Researcher: The target is a Clan AA aspartic protease from Planctomycetales.

Target sequence: MIGYVDEKLRALVPIRIASPGSYSFQPCWAWVDTAFNGTVVLPRSIAESLQLPMESSADAVLADGTIVAMETFRCQIEWLGGTYETQIVTNEGEYPLLGTMLLSGKCLTIDCVSRNVSIR

Starting minibinder sequence: MSPVERAVLYYARRAAEALNRGDKEEARRAYRAFRRILNEEGDPRLFRLFMAELDRHLAPGRPVFFF

This is the structural model for those sequences.
């Protein structure tokens, strides 16, 4: 077990985040989002507090088919014992979102009865 | 290849080409046409077909995220 299902039925898993070149990683709970195909979406407040450098832009396809441009930022993500330098985008959410790029090659189990989240 | 699969490939190429030139309205129209097919057929393999074809035609180095 690496995470849990919270009282609002969100599957939360632990990650750690740092700005590029930093060794000061900030722990946080990330909300698993199997609809998101990237690595992580960060709350803007976290990205700003870490002063993440802007890198580029991306096209985002929303659930209703709307396509918007979003700025990307560079950060380090520590996840399941690995460290990745990657582009992320931001939103106004409470938790970072964890996307399917970080689930590649893993078996995710979200057990809403036991409220355990596990990965193997 | 079925006529439905041919249509999915067509809309994937249209969407990718539109995204490559920054034509978000055309990309949206192509994606919505694909979504209509997906909803009518109820076959999740069509979504994988669309994504594979889209990836083949997207310009390198420009991320596209789905939410």
């Amino acid at each position: 077990m690496i995470g849990y299902v919270d009282e609002k039925l969100r599957a939360l898993v632990p990650i750690r985040i740092a700005s590029p070149g930093s060794y000061s990683f900030q722990p946080c709970w990330a909300w698993v989002d199997t609809a998101f195909n990237g690595t992580v979406v960060l709350p803007r407040s976290i990205a700003e507090s870490l002063q993440l450098p802007m890198e580029s832009s991306a096209d985002a396809v929303l659930a209703d088919g709307t396509i918007v441009a979003m700025e990307t930022f560079r950060c380090q993500i520590e996840w399941l014992g690995g460290t990745y330098e990657t582009q992320i985008v931001t939103n106004e959410g409470e938790y970072p979102l964890l996307g399917t790029m970080l689930l590649s090659g893993k078996c995710l189990t979200i057990d809403c009865v036991s409220r355990n989240v596990s990965i193997r | 290849m079925s006529p439905v699969e041919r249509a999915v490939l067509y809309y994937a190429r249209r969407a990718a080409e539109a995204l490559n030139r920054g034509d978000k309205e055309e990309a949206r129209r192509a994606y919505r046409a694909f979504r209509r097919i997906l909803n009518e057929e109820g076959d999740p393999r069509l979504f994988r077909l669309f994504m594979a074809e889209l990836d083949r035609h997207l310009a390198p180095g420009r991320p596209v995220f789905f939410f």

Modeller: Every structure and effect described here is computed rather than measured.

Researcher: Does the binder substitution L19N push predicted affinity up or down?

Modeller: Down, so the start remains the running best. Asparagine suits helices less well than leucine and may unsettle helix 1, but neither design docks reliably enough for contacts to explain the result.

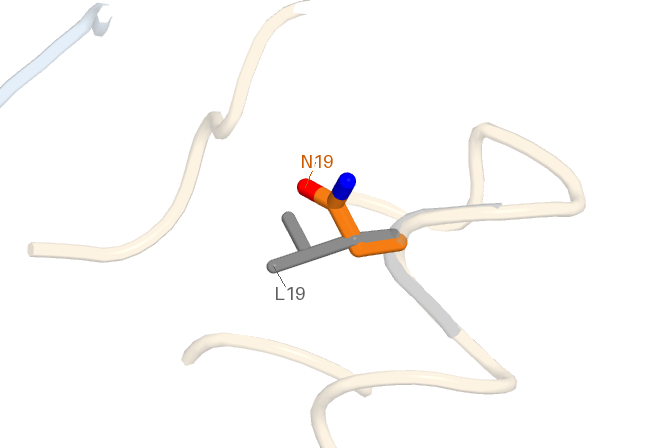
L19N, with the old binder overlaid on the new pose, the old side chain gray and the new orange; target residues, otherwise blue, are too distant to appear. Dashes in these pictures mark polar contacts in a single prediction; only those that persist from model to model count as bonds in the text.

Researcher: Is K24F+F66G an improvement or a regression?

Modeller: A predicted regression. Helix 2 trades a charge for an aromatic ring, while the binder's strand loses a ring for flexible glycine. The pose stays uncertain, and I can't separate their effects.

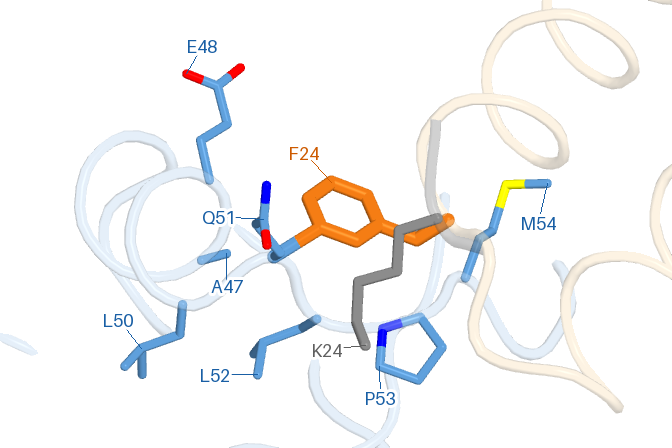
K24F near target residues including L50, P53 and M54, with the old binder overlaid on the new pose.

Researcher: Give a verdict on K24L+R62A: tighter, looser or the same?

Modeller: Looser, by prediction. Positive charges disappear from helix 2 and the loop before the binder's strand, but without a dependable pose the cause is unclear.

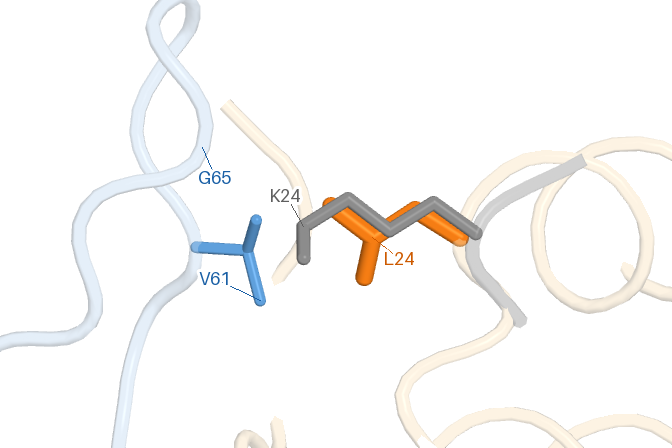
K24L near target V61 and G65, with the old binder overlaid on the new pose.

Researcher: How do you rate M51V+F66L?

Modeller: Most likely beneficial, and both carry forward. A credible pose now appears. In the binder's strand, L66 rests against target N37 and V61 and makes a backbone hydrogen bond to N37, which V51 in helix 3 just grazes. The smaller side chains may let the binder settle closer, though neither earns the credit alone.

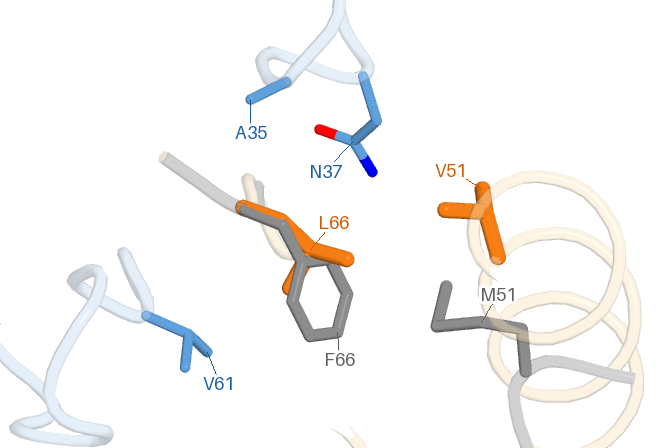
M51V+F66L with target A35, N37 and V61.

Researcher: If P63F were the only difference from the running best, would binding remain the same?

Modeller: No, it is predicted to decrease. The binder's loop proline lies against target A58 and forms a backbone hydrogen bond with target D59. With phenylalanine the docking becomes uncertain, perhaps because an aromatic ring fits poorly beside this target strand.

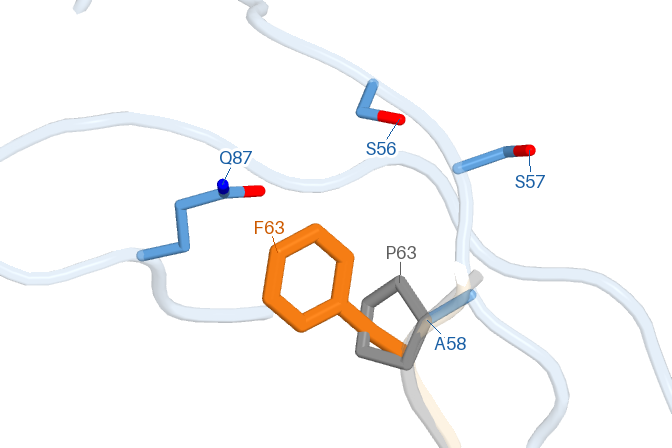
P63F with target S56, S57, A58 and Q87.

Researcher: Where does Y31L+P63H land relative to the running best?

Modeller: Below it in the predictions. Binder Y31, in helix 2, contacts target V61 and G65. This mutant removes that ring, again puts an aromatic group at 63, and has no reliable pose. Either substitution could be responsible.

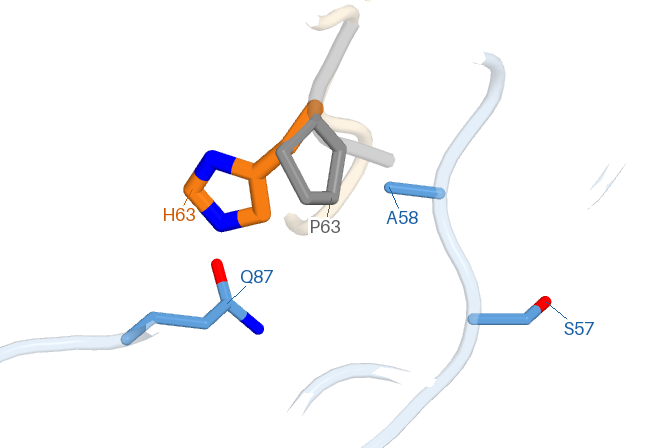
P63H with target S57, A58 and Q87.

Researcher: Does F67V move affinity up or down?

Modeller: Down, as modelled. The binder's terminal F67 nestles among target F36, V41, A60, L62 and M70, while its backbone pairs with target V61 and A63. Valine is probably too short to fill this hydrophobic site, and the pose becomes doubtful.

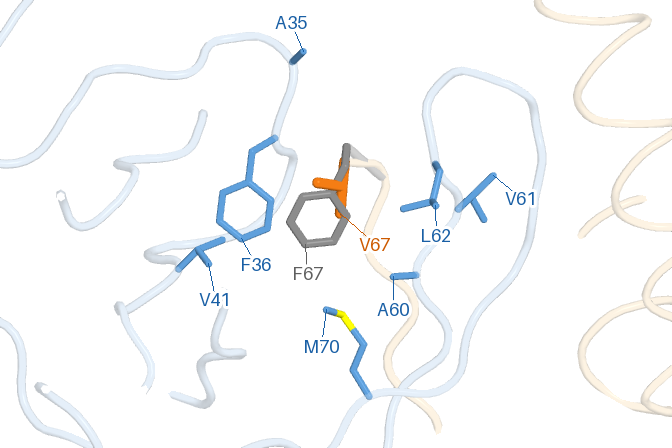
F67V with target F36, V41, A60, L62 and M70.

Researcher: Does R32Y+R35Q improve on the running best or fall back?

Modeller: It is predicted to fall back. In helix 2, R32 only brushes target D64 and G65, and R35 brushes target A63, yet replacing them leaves no convincing pose. Such light contacts don't explain the loss.

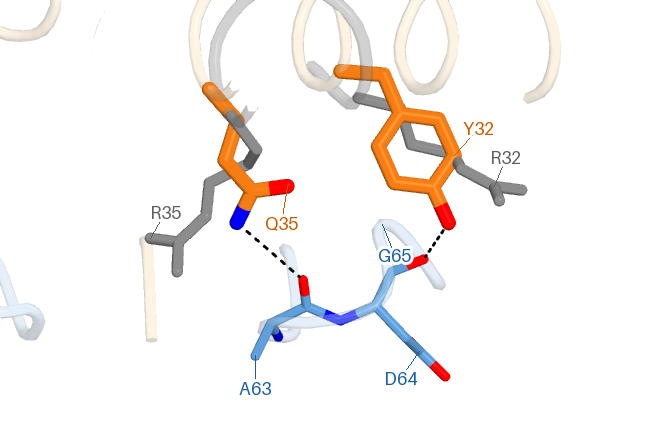
R32Y+R35Q with target A63, D64 and G65.

Researcher: Your verdict on R48F: tighter, looser or the same?

Modeller: Tighter, by prediction, so it joins the running best. The arginine in helix 3 has no lasting target contact, whereas phenylalanine leans on T100 in a target helix, plausibly covering its methyl group. Binder V64 also gains a backbone hydrogen bond to target N37.

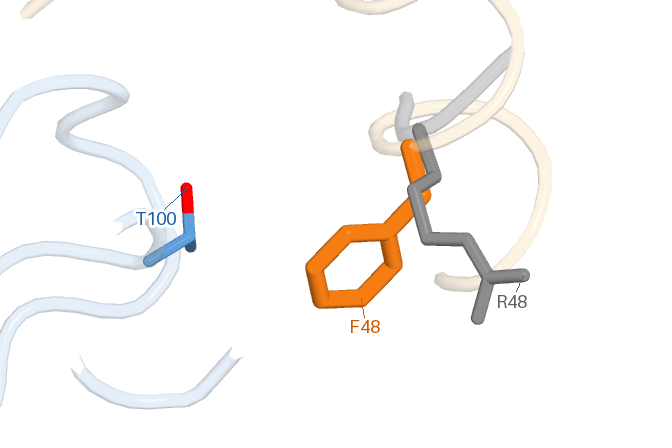
R48F with target T100.

Researcher: Rate L54F as a modification to binding.

Modeller: Strongly beneficial in the predictions, and it is kept. Neither side chain at this helix 3 position steadily touches the target. Elsewhere, binder Y31, R32 and R35 gain packing against target L62, D64 and A63 respectively, while binder F67 loses target M70. I infer that the larger residue repacks the binder and presents helix 2 better.

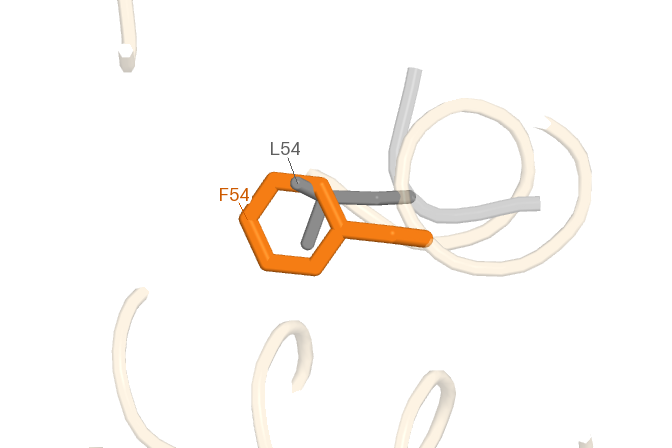
L54F, with no target residue near enough to draw.

Researcher: With F47Y as the only difference, would binding stay the same?

Modeller: No, predicted binding falls sharply. F47, in helix 3, fits against target T34, A35, F36, N37 and T100. Tyrosine hydrogen-bonds to the A35 backbone but keeps only the A35 packing, and helix 2 loses its recent gains. Accommodating the hydroxyl seems to displace the ring, costing more than the new bond repays.

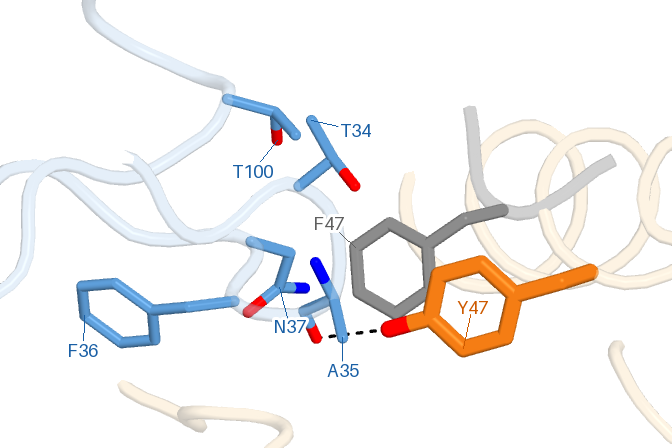
F47Y with target T34, A35, F36, N37 and T100.

Researcher: Where does A15T+R32V land?

Modeller: Above the running best, as computed, so both carry forward. Position 15 in helix 1 makes no stable target contact either way, and binder V32 meets target D64 as arginine did. The contacts don't explain the gain, though a positive charge at 32 appears unnecessary.

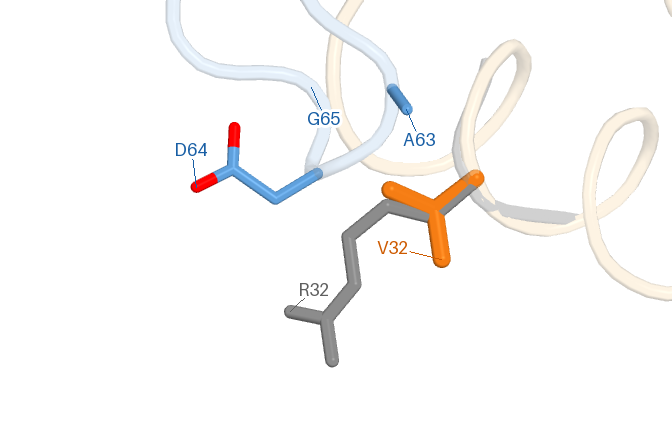
R32V with target A63, D64 and G65.

Researcher: Does R62H+F67Q send affinity up or down?

Modeller: Far down, by prediction. Binder R62 forms a salt bridge with target D59 and a hydrogen bond to the target's A58 backbone; histidine offers only a hydrogen bond to D59. Binder Q67 retains its backbone pairing and touches target F36, but loses target V41, A60 and L62. Binder Y31 gains target A63. A polar amide probably suits the hydrophobic site poorly, although both substitutions may contribute.

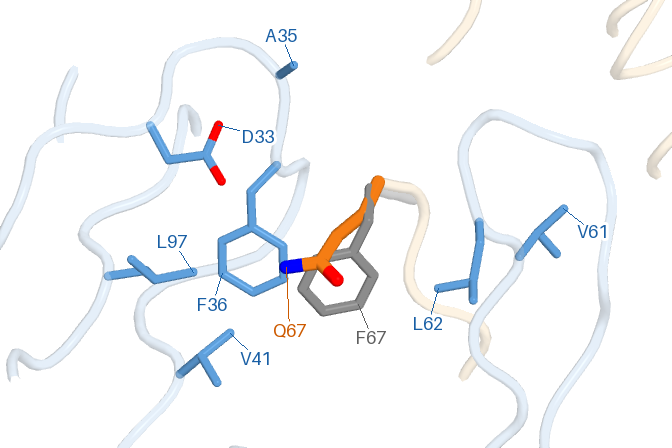
F67Q with target residues including F36, V41, V61 and L62.

Researcher: Is F48A+L66T an improvement or a regression?

Modeller: A large predicted regression, with no trustworthy pose. In the running best, F48 covers target T100 and L103, while L66 pairs its backbone with target N37 and packs against N37 and V61. Both replacements offer less hydrophobic surface, a likely shared cause.

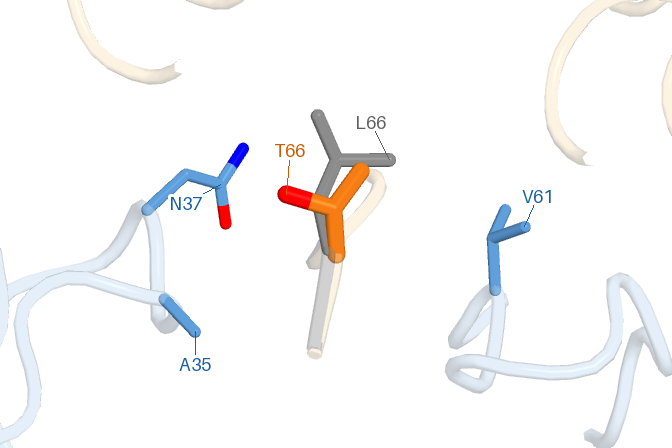
L66T with target A35, N37 and V61.

Researcher: Tighter, looser or the same for P44E+L66Y?

Modeller: Much looser, as modelled, and the binder's placement is unresolved. P44 only skims target T34, but may help start helix 3. Tyrosine may be too bulky for leucine's place beside target N37 and V61. Neither effect is isolated.

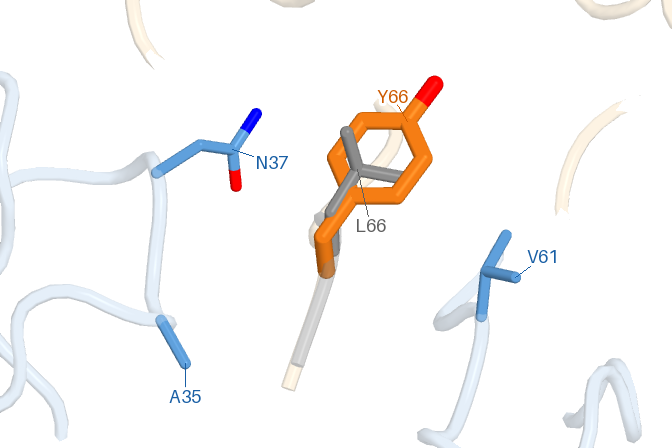
L66Y with target A35, N37 and V61.

Researcher: How would you rate R62K+P63K?

Modeller: About neutral in the predictions, so the running best stands. Binder K62 loses arginine's bonds to target A58 and D59. Binder K63 loses the backbone bond to D59, but still contacts A58 and reaches target Q87, while binder F65 gains target A60. The new packing may offset the lost polar contacts.

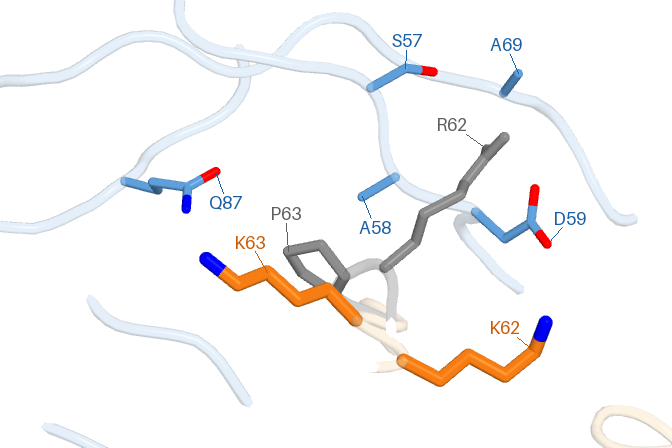
R62K+P63K with target S57, A58, D59, A69 and Q87.

Researcher: Would F67Y alone leave binding unchanged?

Modeller: No, it is expected to drop steeply. Tyrosine still contacts target F36, V41, A60 and L62 and pairs with the V61 backbone, but the backbone bond to target A63 disappears. The hydroxyl may be costly to bury here and may shift the binder's terminus.

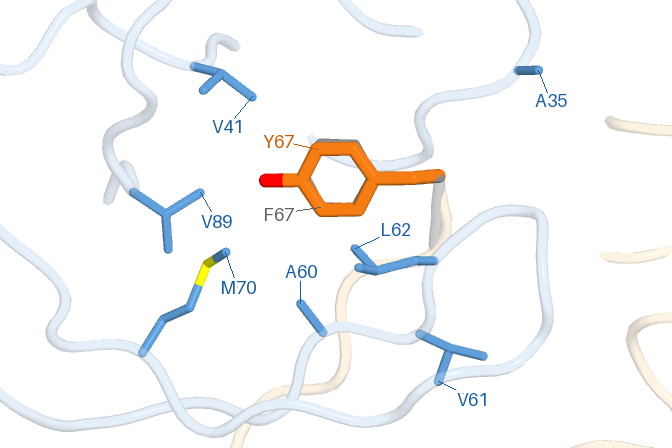
F67Y with target residues including V41, A60, V61 and L62.

Researcher: Which design is best overall?

Modeller: The one carrying A15T+R32V+R48F+M51V+L54F+F66L. It ranks far above the start and has a confidently predicted interface.

Final sequence: MSPVERAVLYYARRTAEALNRGDKEEARRAYVAFRRILNEEGDPRLFFLFVAEFDRHLAPGRPVFLF

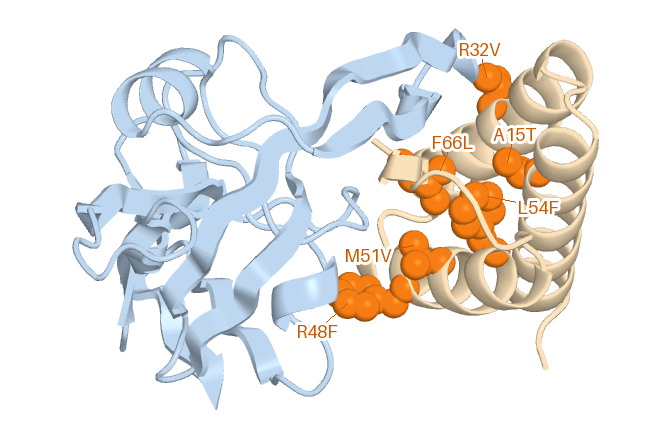
The final complex, with the target pale blue, the binder pale orange and side chains that differ from the start as orange spheres.

Researcher: What does this target want from a binder?

Modeller: The predictions favor a binder segment at 63–67 whose backbone pairs with target N37, D59, V61 and A63, reinforced by hydrophobic side chains. Binder F65 lies against target F36, G38, A58 and V89. Leucine looks best suited to 66, though it never changes alone, and phenylalanine at 67 beats both valine and tyrosine.

In helix 3, they favor F47 against the target's T34–N37 loop, F48 against target T100 and L103, and possibly a compact valine at 51, with F54 helping indirectly. Helix 2 adds K24, R28, Y31, V32 and R35 along the target's V61–I67 stretch. Binder positions 62 and 63 tolerate a lysine pair, but aromatic residues at 63 fare poorly. Above all, the predictions argue against adding a hydroxyl to the binder's rings at 47 and 67.